# Mutations in a minibinder against a Helicobacter DUF1353 protein

The target, a DUF1353 domain-containing protein from Helicobacter (possibly a single domain of it): MNYSPIKVVWSGVKRKFVLLNDCTFNTAGETFVVPNGFLTDFGSIPRPFKPFFDPIGKEVPCYVLHDYLCALSNQGKFSRSKADKILLKSLRESGTSAYRSYMIYAGCRVFSLVRFIQKRIKNERKSIFQTIRI

The starting design, an 86-residue minibinder: QTVEIRVDGKKIPVKLKDGYRLVHAILLEDDSLQVFARDKNNPDNRAVLIYDIDTKKKLEENYYDLSKKKELILYQKDGKFLVQVV

The predicted pose of the binder on its target:
């Protein structure tokens, strides 16, 4: 994966960093632009004080792009399945082993399913409450 | 100044401080809505607001000055991943 320099600063909000510039990513045969002002937790990076003392690895740019594509997916503007596939491809292009790349991808797919189920339960509870009030 | 943000068919009335403009909004996986804004006249003055999409209540409102914070720069040189602290 090729990308323009990613400039960030800690936002003061837990584990969130702010992009200071528009960042271009070329991966999976596509080009993506993550806008300046985007908040990211670098994917699986631990608590905010740890990122300053823990190594930030070659996979972090892949997580920044994935966080953005997931944000678009939550807004209905992008497929979550496609976002997870792009993460897999970008990890492979960045030199991450096939085993590690597929394990990360599988984890994202499992998390996506768990979140989908949680959203269904939440919406069902809301609907039941509205029916009772009538 | 109120800006309405639509999330999953819900309309969230976000109140911005006067002179701030909406830059970006992100629905996190815990269903918190993070709203990013910047001062129109000084783009280094930033705001981050956090809303609960179910109650539509503002949970947090933080202001920060980017000119006073250390930057991280993640980049590539000769195919290698590098990090710079500025």
């Amino acid at each position: 994966m090729n990308y323009s320099p990613i400039k960030v600063v800690w936002s003061g909000v837990k584990r969130k960093f702010v992009l200071l510039n528009d960042c271009t990513f070329n991966t999976a045969g596509e080009t993506f632009v993550v806008p300046n002002g985007f908040l990211t937790d670098f994917g699986s990076i631990p608590r905010p004080f740890k990122p300053f003392f823990d190594p930030i690895g070659k996979e972090v740019p892949c997580y920044v792009l994935h966080d953005y594509l997931c944000a678009l997916s939550n807004q209905g503007k992008f497929s979550r399945s496609k976002a997870d596939k792009i993460l897999l491809k970008s990890l492979r292009e960045s030199g991450t082993s096939a085993y590690r790349s597929y394990m990360i991808y599988a984890g994202c797919r499992v998390f996506s399913l768990v979140r989908f189920i949680q959203k269904r339960i939440k919406n069902e509870r809301k609907s039941i409450f509205q029916t009772i009030r009538i | 100044q109120t800006v309405e943000i639509r999330v999953d068919g819900k309309k969230i009335p976000v109140k911005l401080k006067d002179g701030y403009r909406l830059v970006h909004a992100i629905l996190l996986e815990d269903d918190s809505l993070q709203v990013f804004a910047r001062d129109k006249n000084n783009p280094d003055n930033r705001a981050v607001l956090i809303y609960d999409i179910d109650t539509k209540k503002k949970l947090e409102e933080n202001y920060y000055d980017l000119s006073k914070k250390k930057e991280l720069i993640l980049y590539q040189k000769d195919g290698k991943f590098l990090v710079q602290v500025v």

The site spanned the target's N-terminal segment, a strand surface around Val18 and Gly37 to Leu39, and neighbouring loops and helices. Binder strand 7 paired with the target's backbone at Ile6 and Val8, while binder strand 3 reached target Phe38, Asn74 and Gln75. All structures and binding outcomes here were computer predictions, not measurements. Each design was made from, and compared with, the best so far, called the reference.

1. With glutamate in place of binder Gln76, the design was predicted to bind worse than the start. The strand 7 glutamine had packed against target Tyr3 and hydrogen-bonded to the backbone of Met1 and Tyr3. Glutamate has a similar shape but is charged and cannot ordinarily donate a hydrogen bond. That may explain the loss, although the variant could not be placed reliably on the target. The start remained the reference.

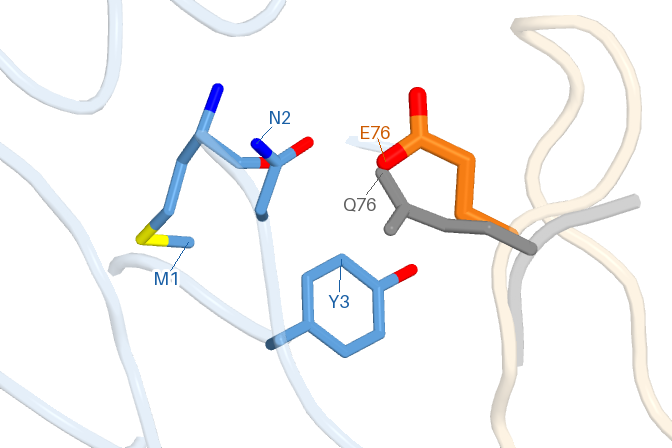
Glutamate (orange) in place of binder Gln76 (gray), with target Met1, Asn2 and Tyr3 (blue). The close-ups each come from a single predicted structure, whose polar contacts are dashed; the discussion ignores those that don't recur across predictions.

2. Leucine in place of binder Ala25, with alanine in place of Ile73, left predicted binding about the same. The pose shifted, position 25 in strand 3 lost its backbone hydrogen bond to target Gln75, and Ala73 in strand 7 only grazed Lys7, against which isoleucine had packed. New packing between binder Phe36 and target Phe38 may have compensated. Neither mutation was kept.

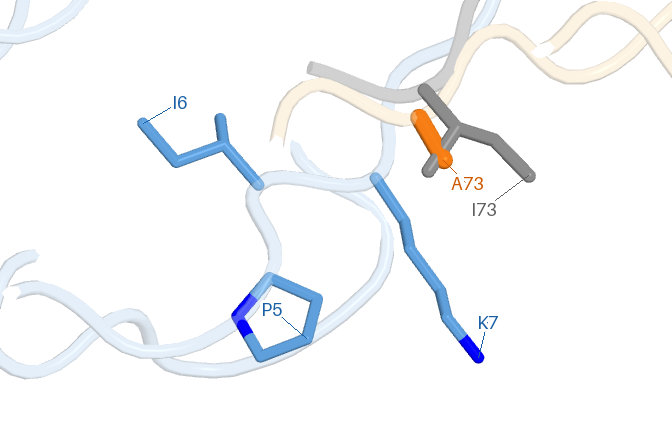
Alanine in place of binder Ile73, beside target Pro5, Ile6 and Lys7.

3. Threonine in place of binder Asp8 and tyrosine in place of Ile73 made little difference to predicted binding. The loop at position 8 lost its salt bridge to target Lys119, while Tyr73 rested against Lys7 as isoleucine had. The bridge appeared dispensable, as exposed ion pairs often are, and position 73 seemed tolerant of size. The reference stood.

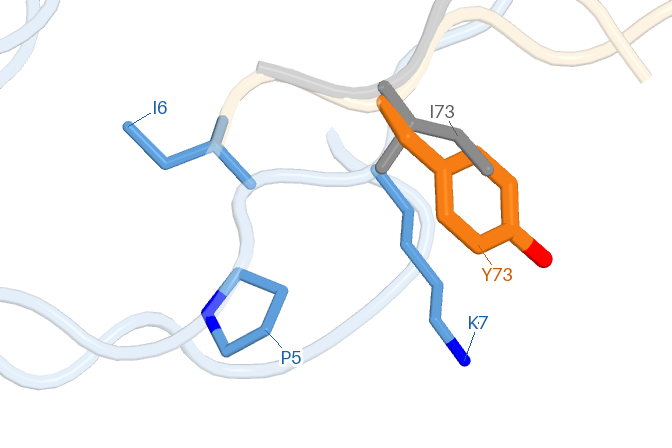
Tyrosine in place of binder Ile73, beside target Pro5, Ile6 and Lys7.

4. A design with leucine in place of binder Glu71 and aspartate in place of Leu74 was expected to be a weaker binder. No dependable pose emerged. In the reference, these strand 7 residues had packed against target Leu20 and Ile6, respectively. Aspartate forms strands poorly and would bring charge against a hydrocarbon side chain, making it the likelier culprit, but neither mutation was tested alone. Both were dropped.

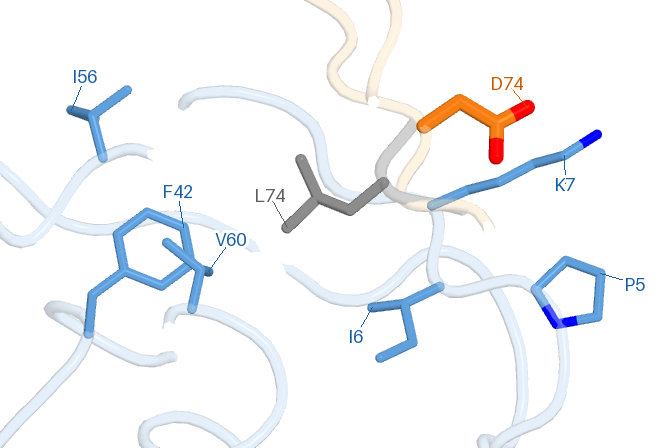
Aspartate in place of binder Leu74, with target residues including Ile6, Phe42, Ile56 and Val60.

5. Phenylalanine in place of binder Ile26 gave a design predicted to bind better. From strand 3, isoleucine had packed against target Phe38; the ring also reached Pro35, Gly37 and Tyr68. A broad, flat side chain plausibly covered this proline and aromatic patch more fully. The pose shifted too, bringing binder Val3 and Glu4 against the target's C-terminal tail and taking Leu74 off target Ile6. This design became the reference.

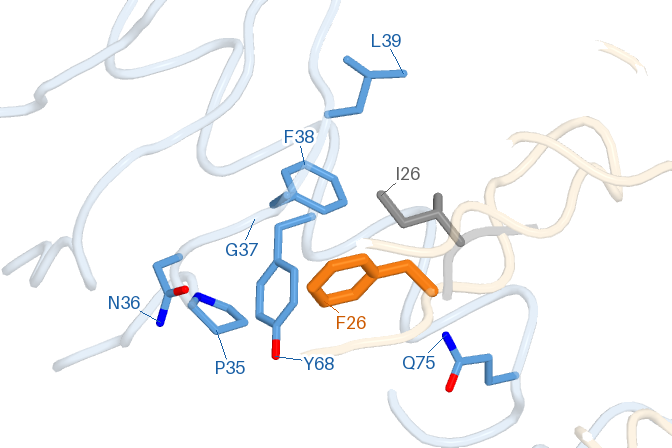
Phenylalanine in place of binder Ile26, with target residues including Pro35, Gly37, Phe38 and Tyr68.

6. Tyrosine in place of binder Leu22, together with glutamate in place of Phe81, was predicted to bind worse. Position 22 in strand 3 kept its contact with target Gln130. In strand 8, Phe81 had lain against target Ile56, Gly57, Lys58 and Pro61; glutamate retained only Lys58 and turned to hydrogen-bond with Tyr3. The new polar contact probably could not repay the lost nonpolar burial. The pair was discarded.

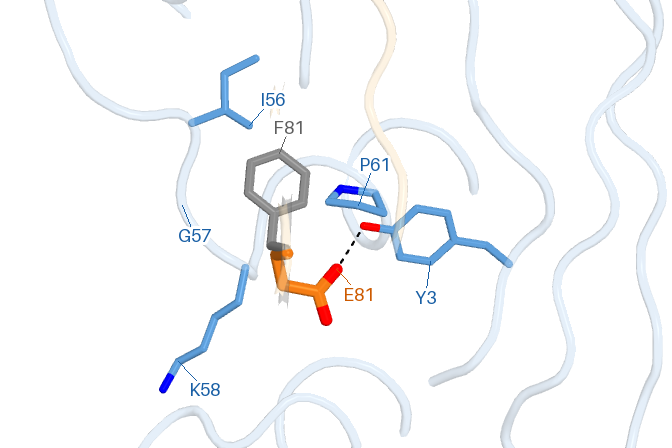
Glutamate in place of binder Phe81, with target Tyr3, Ile56, Gly57, Lys58 and Pro61.

7. With leucine in place of binder Phe26 and proline in place of Ile73, the design was expected to be a much weaker binder. Its position on the target was uncertain. Leucine removed the ring favored in design 5. Proline, which lacks a backbone NH and distorts strands, sat between the binder residues that paired with target Ile6 and Val8. Either could have contributed, and neither was kept.

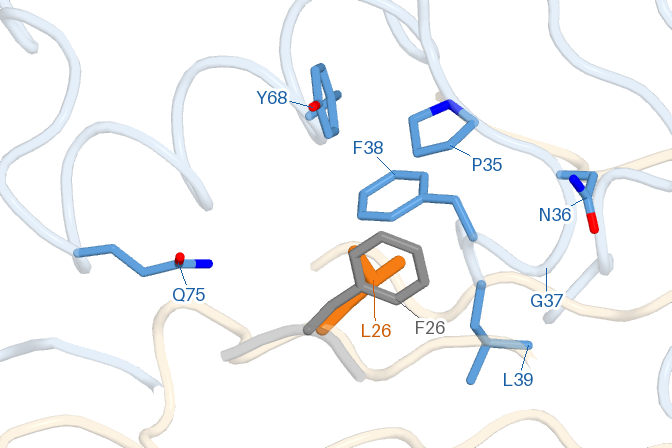
Leucine in place of binder Phe26, laid onto the reference pose near target Pro35, Gly37, Phe38 and Tyr68.

8. Isoleucine in place of binder Leu72 and tryptophan in place of Leu74 produced a design predicted to bind far worse. Both kept their backbone pairing, but Ile72 no longer packed against target Val8. Leu74 had touched target Ile56 and Val60, and tryptophan added Ile6, Val8, Phe42 and Pro61. Meanwhile, binder Val3 and Glu4 lost the target's tail. Crowding by the indole may have outweighed its wider contact, though its role was not isolated. The reference was unchanged.

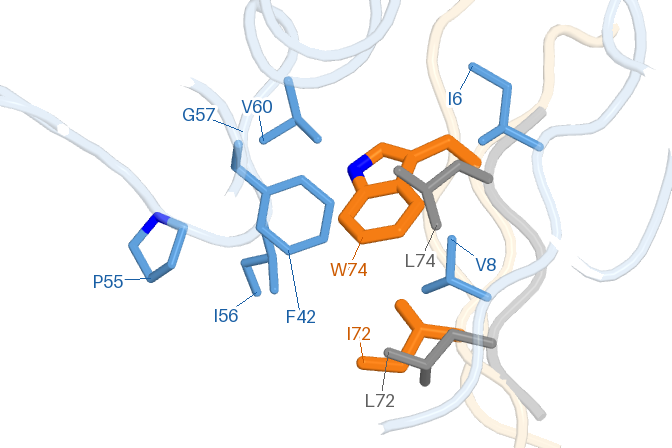
Tryptophan and isoleucine in place of binder Leu74 and Leu72, with target residues including Ile6, Val8, Phe42, Ile56 and Val60.

9. Asparagine in place of binder His24 and phenylalanine in place of Tyr64 produced a design predicted to bind far better. In strand 3, position 24 exchanged packing on target Pro35 for a hydrogen bond to the Asn36 backbone. In strand 6, Tyr64 had hydrogen-bonded to target Ser11 and packed against it and Val18, whereas the more hydrophobic phenylalanine lay against Val9. Binder Val48 and Ile50 also settled against target Val13. Closer nonpolar packing may have helped, but the credit could not be divided. Both mutations entered the reference.

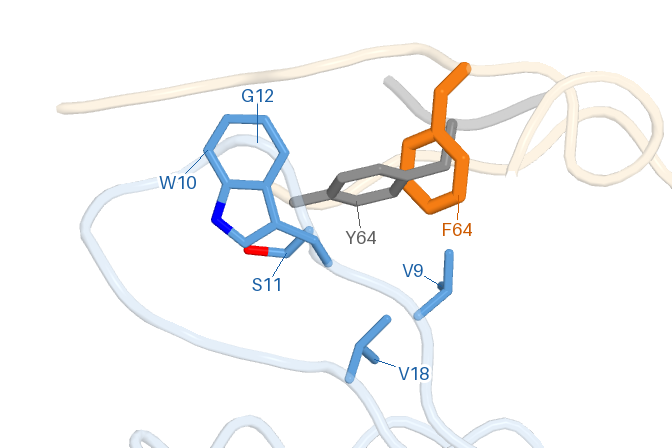
Phenylalanine in place of binder Tyr64, with target residues including Val9, Ser11 and Val18.

10. Predicted binding hardly moved with leucine in place of binder Arg6. This strand 1 arginine had made no persistent contact, and leucine merely brushed target Thr131 and Ile132, presumably burying too little surface to matter. Arginine was retained.

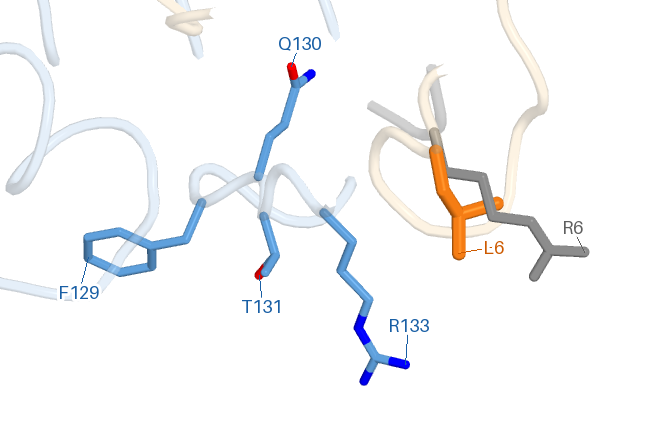
Leucine in place of binder Arg6, with target Phe129, Gln130, Thr131 and Arg133.

11. The design carrying alanine in place of binder Phe36 and leucine in place of Val48 was expected to be a far weaker binder. Removing the strand 4 ring cost the contact with target Val18, leaving only Gly37. In strand 5, Leu48 kept target Leu39 but lost Ser11 and Val13, and binder Ile50 and Glu60 also left Val13. Together the mutations seemed to loosen a continuous packed surface. Neither was carried forward.

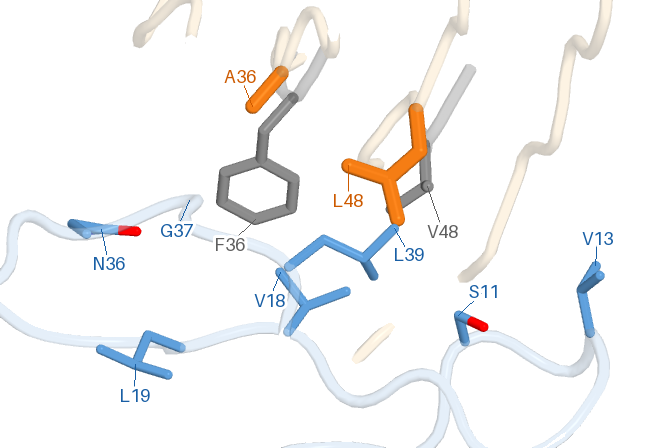
Alanine and leucine in place of binder Phe36 and Val48, with target residues including Val13, Val18, Gly37 and Leu39.

12. Histidine in place of binder Asn24 and isoleucine in place of Phe26 restored the starting residues, and the design was predicted to bind worse. Histidine still hydrogen-bonded to the target Asn36 backbone and packed against Pro35 and Gly37. Isoleucine touched target Phe38 and Ala71 but did not reach Tyr68. In light of design 5, losing the ring was the likelier cause. The reference kept Asn24 and Phe26.

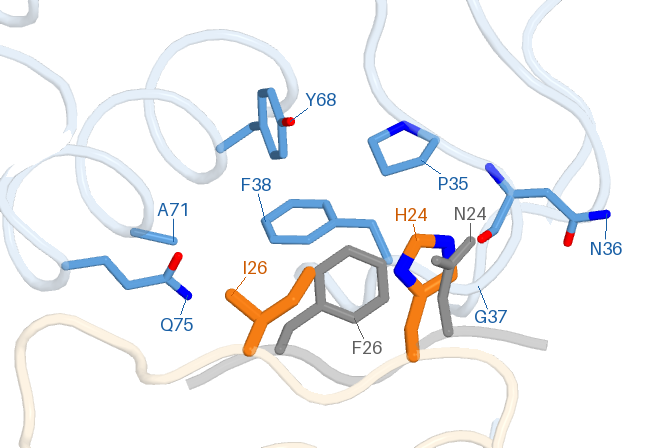
Isoleucine and histidine in place of binder Phe26 and Asn24, with target residues including Pro35, Asn36, Phe38, Tyr68 and Ala71.

13. With valine in place of binder Gln34, the design was predicted to bind much worse. Glutamine had reached from strand 4 to pack against target Leu39. The shorter, branched valine may have lacked the reach or polarity needed there, but no trustworthy pose was available to show why. Glutamine stayed.

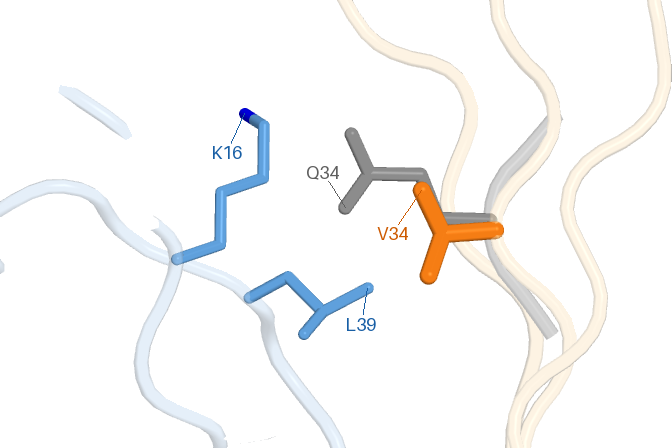
Valine in place of binder Gln34, laid onto the reference pose near target Lys16 and Leu39.

14. Methionine in place of binder Leu28, with tyrosine in place of Phe36, gave a design expected to be a stronger binder. In strand 3, Met28 kept leucine's packing on target Phe38 and backbone hydrogen bond to Asn74, and added Ala71, perhaps through its longer, flexible chain. Tyr36 covered target Val18 and Gly37 as before, and binder Ile50 gained target Lys16. The contacts did not establish which mutation mattered. This design became the reference.

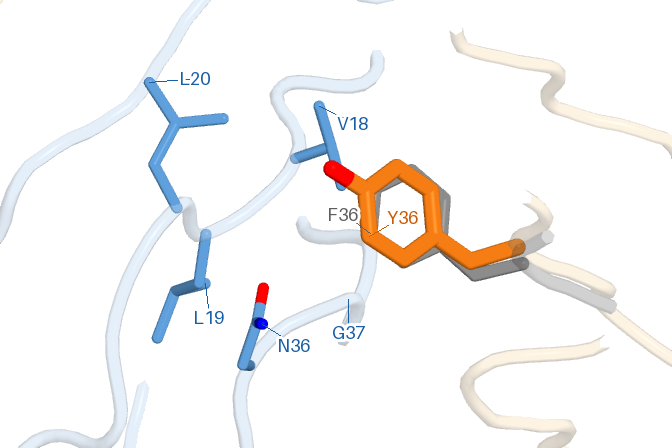
Tyrosine in place of binder Phe36, with target residues including Val18, Asn36 and Gly37.

15. Alanine in place of binder Glu61 and valine in place of Leu66 left predicted binding essentially level. Position 61 in strand 6 scarcely met target Val13 with either residue. Loop residue 66 still packed against target Val9 and Leu20, suggesting that a smaller aliphatic group sufficed. Other contacts came and went, and neither mutation was adopted.

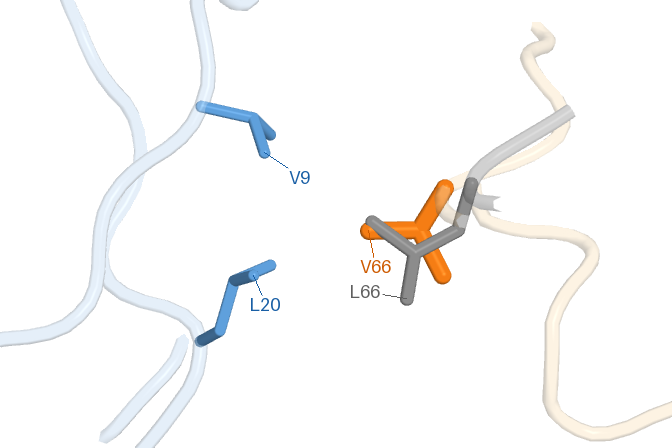
Valine in place of binder Leu66, with target Val9 and Leu20.

16. With aspartate in place of binder Glu60, the design was predicted to bind about as well as the reference. The shorter strand 6 side chain kept target Val13 but lost Lys14, a contact that apparently counted for little. The reference stood.

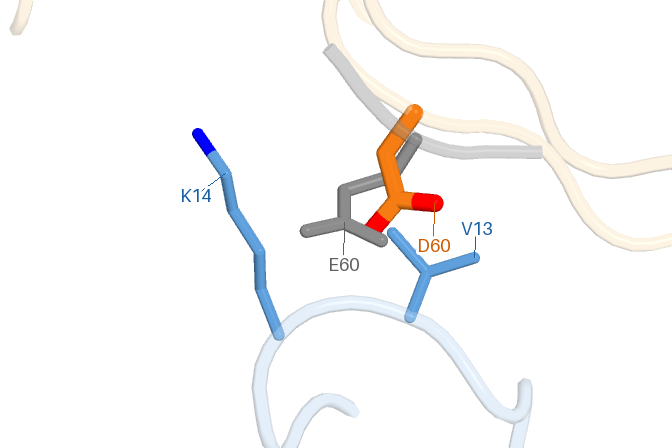
Aspartate in place of binder Glu60, with target Val13 and Lys14.

The best overall was design 14, which carried Asn24, Phe26, Met28, Tyr36 and Phe64. It had a confidently modelled interface and was predicted to bind far better than the start.

Its sequence: QTVEIRVDGKKIPVKLKDGYRLVNAFLMEDDSLQVYARDKNNPDNRAVLIYDIDTKKKLEENYFDLSKKKELILYQKDGKFLVQVV

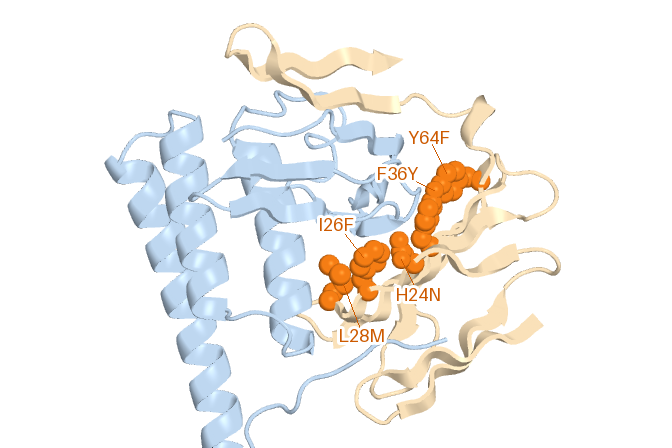
The final complex, with the target pale blue, the binder pale orange and side chains that differ from the start as orange spheres.

The predictions favored a binder that paired a strand with target Ile6 and Val8, with leucines at binder positions 72 and 74, and covered the nearby nonpolar patches. The clearest preferences, each isolated by a single mutation, were phenylalanine at binder position 26 over target Pro35, Gly37, Phe38 and Tyr68, glutamine at 34 beside target Leu39, and glutamine at 76 against the target's N-terminal backbone.

Paired mutations gave less certain support for aromatic rings at binder positions 36, 64 and 81, facing target Val18, Val9 and the Ile56 to Pro61 segment, respectively. The same held for a compact valine at 48, asparagine at 24 and methionine at 28. Binder positions 6, 8, 60, 61 and 66 tolerated the replacements tried, as did 73 with alanine or tyrosine. The predictions argued against acidic residues at binder positions 74, 76 and 81, shortened side chains at 34 and 36, and proline at 73 or tryptophan at 74 in the pairing strand.